# A minibinder on the helical face of a phospholipase D-like protein

The binder covers a largely hydrophobic surface of a phospholipase D-like domain-containing protein from an unclassified Paraburkholderia. A long helix near the target's C-terminus supplies most of this surface, with a shorter helix and loop beside it. The 84-residue binder lays its first and third helices across them.

Target sequence: SLEPDLAPKTVASLGTLRRRRRNRNEALWAGGQPCVAFVARDNLINRRAIEKAYLTAIGQARSEVLLANPYFMPGRKLRRALVYAARRGVDVKLIIGRKEFTALDYAVPFLYRALLKAGVQIAEYEKTLLHGKVAVVDSNWGTVGSSNLDALSLMLNNEANVVLVNDPSIGALREAILVAFKDSRRIDEARYEARPAGERFLNWLAYTSYRAVMKLLTVGGYD

Starting binder: DDLFRLKVRLFVRALKSPFRIAARFFGFDLNSPRFRRMFDRVTARLDENIRRNLRDGRLSKEEFFRIFDDFIKFAEEVLEEARR

Structure prediction before any mutation:
Amino acid sequence: SLEPDLAPKTVASLGTLRRRRRNRNEALWAGGQPCVAFVARDNLINRRAIEKAYLTAIGQARSEVLLANPYFMPGRKLRRALVYAARRGVDVKLIIGRKEFTALDYAVPFLYRALLKAGVQIAEYEKTLLHGKVAVVDSNWGTVGSSNLDALSLMLNNEANVVLVNDPSIGALREAILVAFKDSRRIDEARYEARPAGERFLNWLAYTSYRAVMKLLTVGGYD
Amino acid sequence: DDLFRLKVRLFVRALKSPFRIAARFFGFDLNSPRFRRMFDRVTARLDENIRRNLRDGRLSKEEFFRIFDDFIKFAEEVLEEARR
């Protein structure tokens, strides 16, 4: 077989990625040879490893950022990175899961306004429960894993993602995200701004309650 | 494990306070029998859900969101009754 042997053979932690960056050939994983790595989050030296991987990739994005995740409650840094990417002219598409928890259905839209105003395209996946925790940046970076984009996954729980750099499989991942985006309900900014006052109140209540609790559990880390 | 259980207890307490705030936003009389009955019902359900979700001394992502979900569903009920 031509390429199946490559995808799972390279196994690395975030620490391994740092060691490759200290190598005189660090540029290879950014623009050179294919690399597959594991990025693990733990409570010791890798407390924000997965979040940092997202922040680095989004910060370097030049053409597109495609994200699909069932739980989208990121902290301020990740939200700003997405806004700044869109302001740079990067094509940013978010697919967010719906219909699993009422609390998330109310809380997550509280975060939409700044993203929509920046030009981020948001679609809610309602066809089935969204299982994917995936992203692609610029067709040369991708990730798949266990980590949701909420405080429990990014800051509190042990999680792991596979990071793909210049790997041939990124194209297939990109196509899967784009198909899911087409299958999702696009959030219209005008309709979003016209939400009834009761819905706006529940958006605020759900988000601020989640934020307060997560700030308590992360000892202020979630912002 | 004991620190995690303490965090879960604080999580529960943090959820109870927003009902009082929500009632004030919508002009509820906090001393009315209707509000007291709803608040007592919400509190009892939160206690029941927490005991049910903590049986192994751990709280999964699903358990966190289930407790939070019950809180928001009760906030929905409070809002709907205020409109009647």

All structures and binding outcomes here are computed, not measured. Each design makes replacements in the parent sequence, the best binder up to that point, and is compared with it.

## Helices 1 and 3 along the long target helix

With F68I, in binder helix 3, predicted binding is reduced. The phenylalanine lies against target S209 and Y210, whereas the isoleucine design cannot be placed on the target with confidence. A shorter, branched side chain probably fills this space less well than a flat ring.

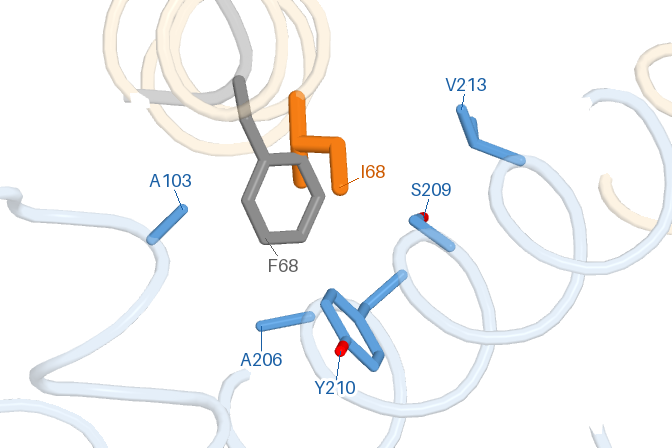
F68I near target S209 and Y210, with the old side chain gray, the new one orange and target residues blue. In every panel, a dashed line is a polar contact in that particular model; the discussion ignores those that don't recur across predictions.

P18Q+F25H, in helix 1, makes the modelled interaction stronger. Proline only grazes target L205 and S209, but glutamine hydrogen-bonds to T208 and rests against T208, S209 and A212. Histidine meets target W204, where phenylalanine has no lasting contact. Either replacement could be responsible, and both enter the parent sequence.

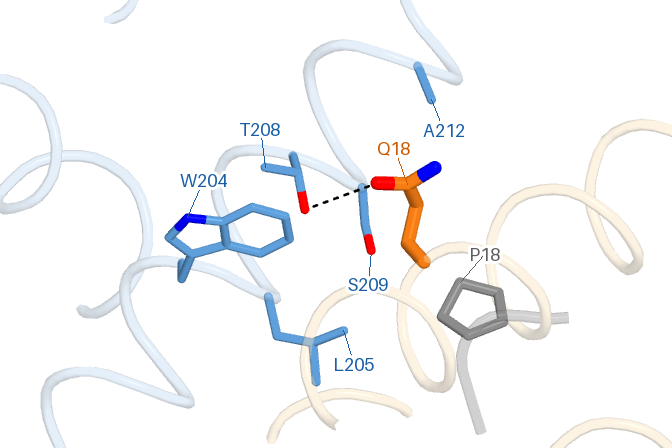
P18Q among target T208, S209 and A212.

I67A reduces predicted binding. Neither side chain at this helix 3 position touches the target steadily, and the small shifts nearby offer no clear explanation. Isoleucine may help support the binder's own fold.

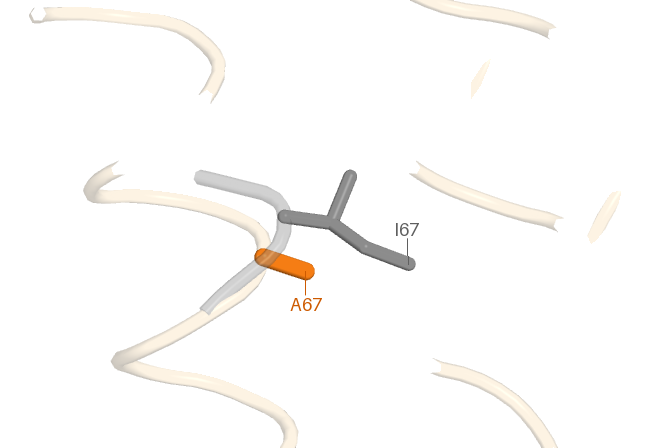
I67A, with no target residue close enough to be drawn.

## Helix 1 at target F201 and W204

For I21L, predicted binding is improved, and the leucine is kept. Both isomers lean on target W204, so the contacts do not explain the gain. Leucine generally suits a helix better, which may contribute.

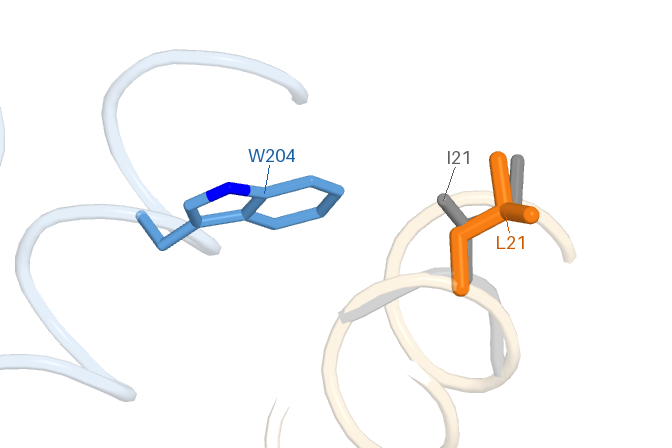
I21L beside target W204.

The modelled interaction gets weaker with F26R. Phenylalanine nestles against target R200, F201 and W204, while arginine reaches only F201, and binder F19 and A22 lose their hold on that residue. A flexible, charged chain seems a poor substitute for a ring in this aromatic cluster.

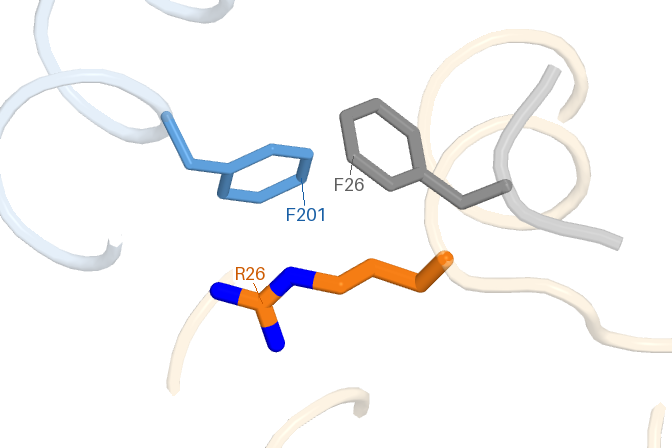
F26R near target F201, with the old binder overlaid on the new pose.

## Helix 3 between the target helices

F68I+I72L greatly reduces predicted binding. In the parent sequence, F68 touches target A103, A206, S209 and Y210, and I72 touches A103, Y106, L205 and A206, so each bridges two target helices. The new design has no reliable pose. Since F68I is already unfavorable in the starting binder, the share due to I72L is unclear.

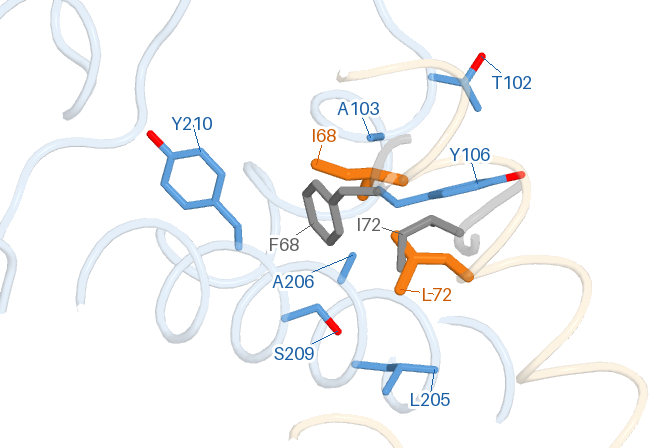
F68I+I72L near target A103, Y106, A206 and Y210.

F68I+D69N also leaves the modelled interaction much weaker. Isoleucine touches target S209 and V213 but gives up A103, A206 and Y210. Asparagine keeps the aspartate's hydrogen bonds to the backbone of target T102 and A103, though it loses F101. Those bonds sit at the start of a helix, where a negative charge is often favorable, so both the lost ring and the lost charge may matter.

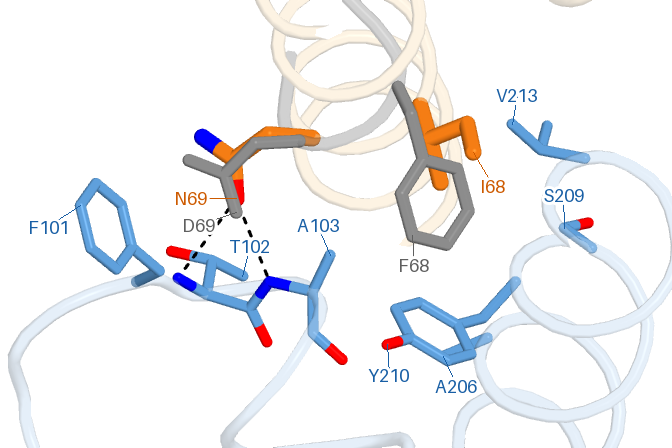
F68I+D69N near target T102, A103, S209 and V213.

## Helix 1 from target F201 to L216

Predicted binding is reduced by F26L. Like arginine, leucine retains target F201 but loses R200 and W204, with the same losses at binder F19 and A22. Hydrophobicity alone therefore appears insufficient, and the ring's breadth is the likelier requirement.

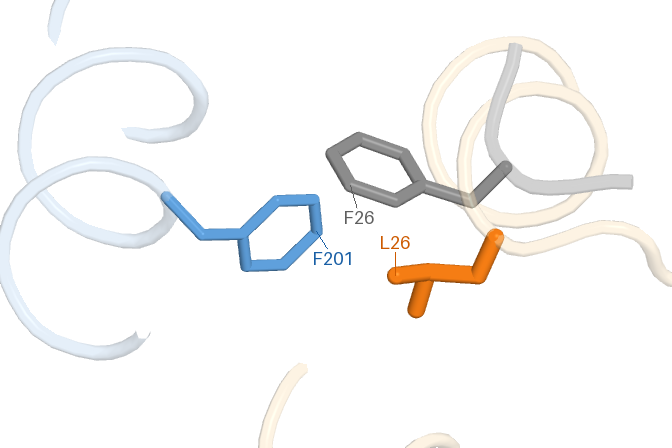
F26L near target F201, with the old binder overlaid on the new pose.

With Q18L+L21F, the modelled interaction gets far weaker. Leucine at 18 still touches target S209 but cannot make glutamine's hydrogen bond to T208. Phenylalanine at 21 loses the leucine's contact with target W204, and binder H25 leaves that ring too. Either loss could account for the decline.

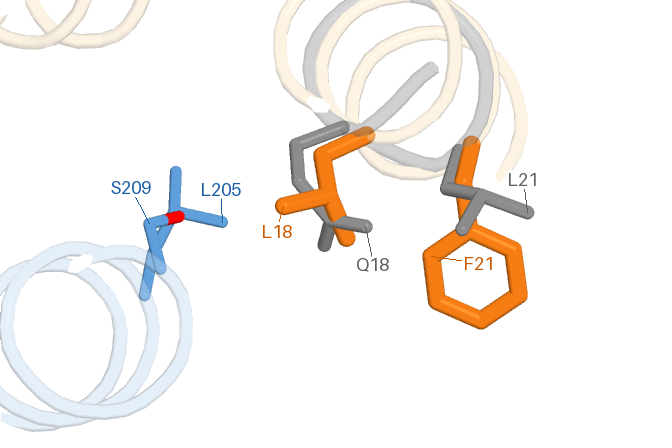
Q18L+L21F near target L205 and S209, with the old binder overlaid on the new pose.

Q18F+I72E sharply reduces predicted binding. No dependable pose remains to compare with the parent's contacts. Chemically, one replacement removes the hydrogen-bond partner of target T208, and the other puts a charge where isoleucine sits among target A103, Y106, L205 and A206. Their effects cannot be separated.

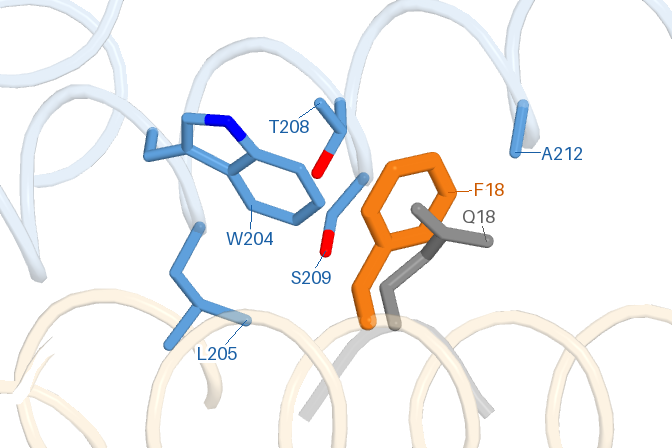
Q18F near target T208 and S209, with the variant overlaid on the earlier design's pose.

Q18W alone makes the modelled interaction much weaker. Glutamine's fit against target T208 and S209 gives way to an uncertain placement of the binder. Taken with the leucine and phenylalanine designs, this suggests that the site prefers a slender polar side chain to a large hydrophobic one.

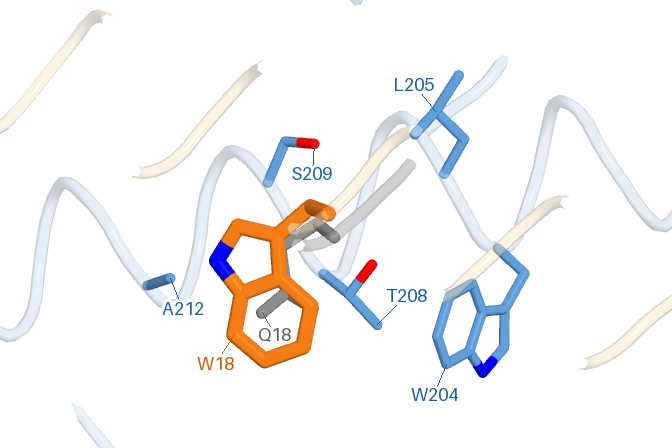
Q18W near target W204, T208 and S209.

Under L10R+R34L, predicted binding is improved, and this design becomes the parent sequence. Arginine at 10 rests on target L216 as leucine does, plausibly through its aliphatic stem. Position 34, in helix 2, makes no steady target contact either way. Binder F68 picks up target V213, but the contacts do not show which replacement helps.

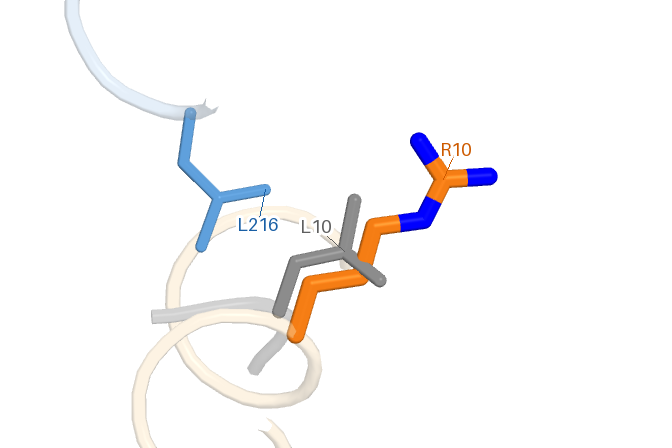
L10R beside target L216.

## The two ends of the interface

A22R+L79V brings a large reduction in predicted binding. Alanine at 22 tucks against target F201, W204 and L205; arginine loses L205, and binder Q18 loses its hydrogen bond to target T208. Near the end of helix 3, valine keeps target F201 and L202 but misses G198, which leucine reaches. Crowding at 22 may displace helix 1, although neither replacement is tested alone.

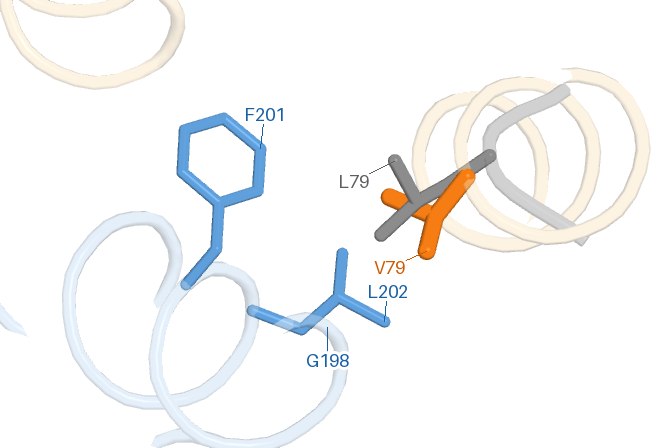
L79V near target G198, F201 and L202.

The modelled interaction gets stronger with K61N, which is carried forward. At the start of helix 3, lysine touches target Y222, whereas asparagine lies against L217. Binder K7, F65 and I72 gain contacts with target L216, L152 and T102, respectively, while F68 loses V213. The shorter, neutral side chain may let the binder settle more closely.

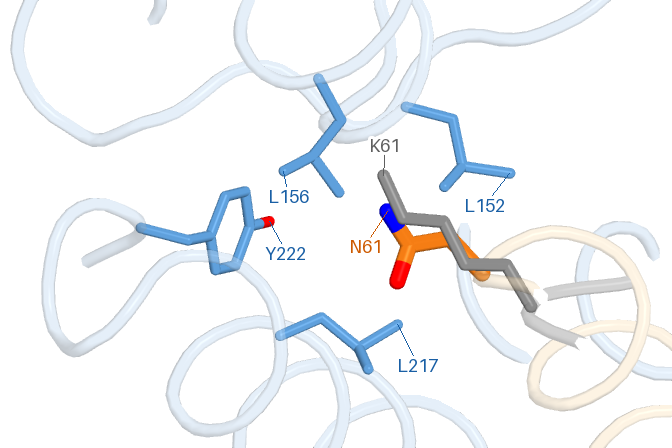
K61N near target L152, L156, L217 and Y222.

## Contacts around target T102 and V213

For L15F+D69E, predicted binding is greatly reduced. Phenylalanine at 15 keeps target S209 but trades V213 for L205. Glutamate preserves the backbone hydrogen bonds to target T102 and A103 and adds another to T102, yet binder N61 and F64 both leave target L217. Either larger side chain could be shifting the binder, and the extra hydrogen bond does not compensate.

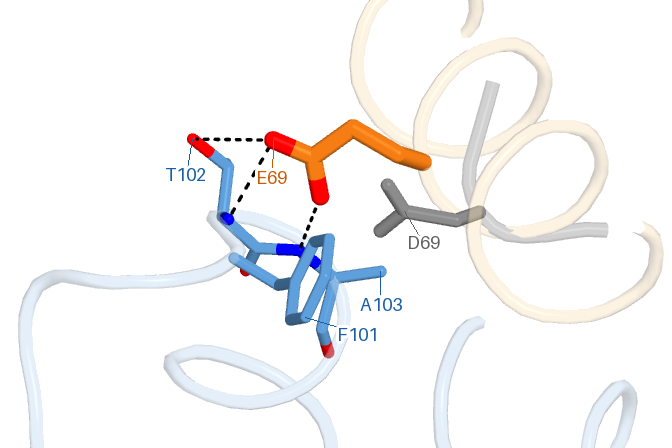
D69E beside target F101, T102 and A103.

F11H+F28Y leaves the modelled interaction far weaker. Phenylalanine at 11 covers target V213, while the more polar histidine only brushes L216. At loop position 28, either ring touches target F201. Binder L21 also loses target W204. The lost hydrophobic contact at 11 is a plausible cause, but the tyrosine may contribute.

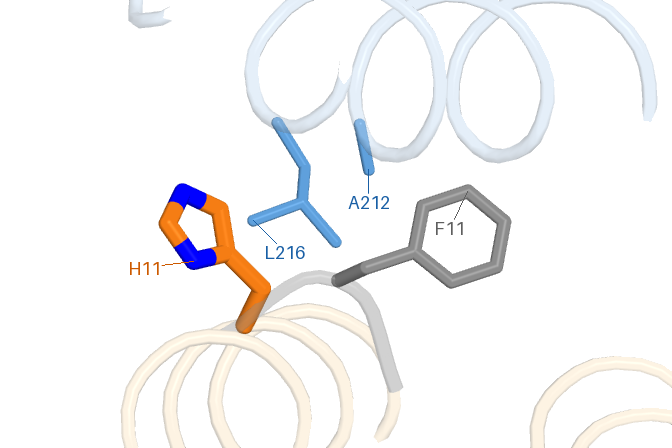
F11H near target A212 and L216, with the old binder overlaid on the new pose.

## The whole interface

The best design carries L10R+P18Q+I21L+F25H+R34L+K61N. Its predicted binding is greatly improved over the starting binder, and its interface is modelled with confidence.

Final binder: DDLFRLKVRRFVRALKSQFRLAARHFGFDLNSPLFRRMFDRVTARLDENIRRNLRDGRLSNEEFFRIFDDFIKFAEEVLEEARR

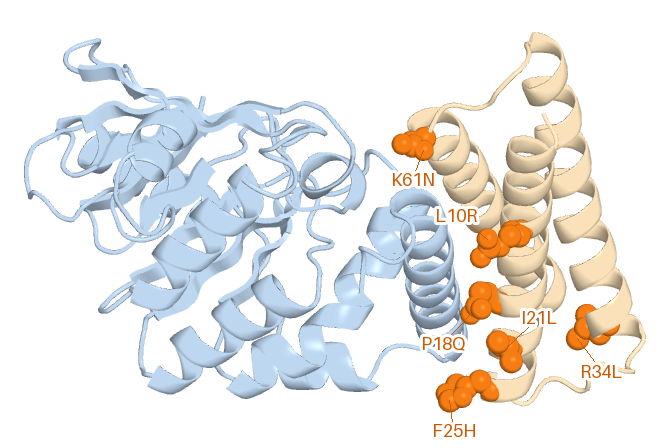
The final complex, with the target pale blue, the binder pale orange and side chains that differ from the start as orange spheres.

On helix 1, the predictions favor phenylalanine at 26 against target F201 and W204, leucine at 21 on W204, and glutamine at 18 bonded to T208. Designs keeping a small A22 and hydrophobic F11 and L15 also fare better, though the evidence comes from paired replacements, as it does for R10, H25 and L34.

On helix 3, they favor an aromatic F68 at target S209 and Y210, a short polar N61 beside L217, and isoleucine at 67 despite its lack of steady target contact. Paired replacements tentatively support hydrophobic I72 and L79, and aspartate at 69 against the backbone of target T102 and A103. Binder F65 and E76 add hydrophobic packing and a hydrogen bond to target Y106, respectively, but are never varied.

The predictions argue against removing the rings at 26 and 68, placing a bulky hydrophobic residue at 18, or trimming 67 to alanine. Less certainly, they discourage charged side chains at the closely packed positions 22 and 72.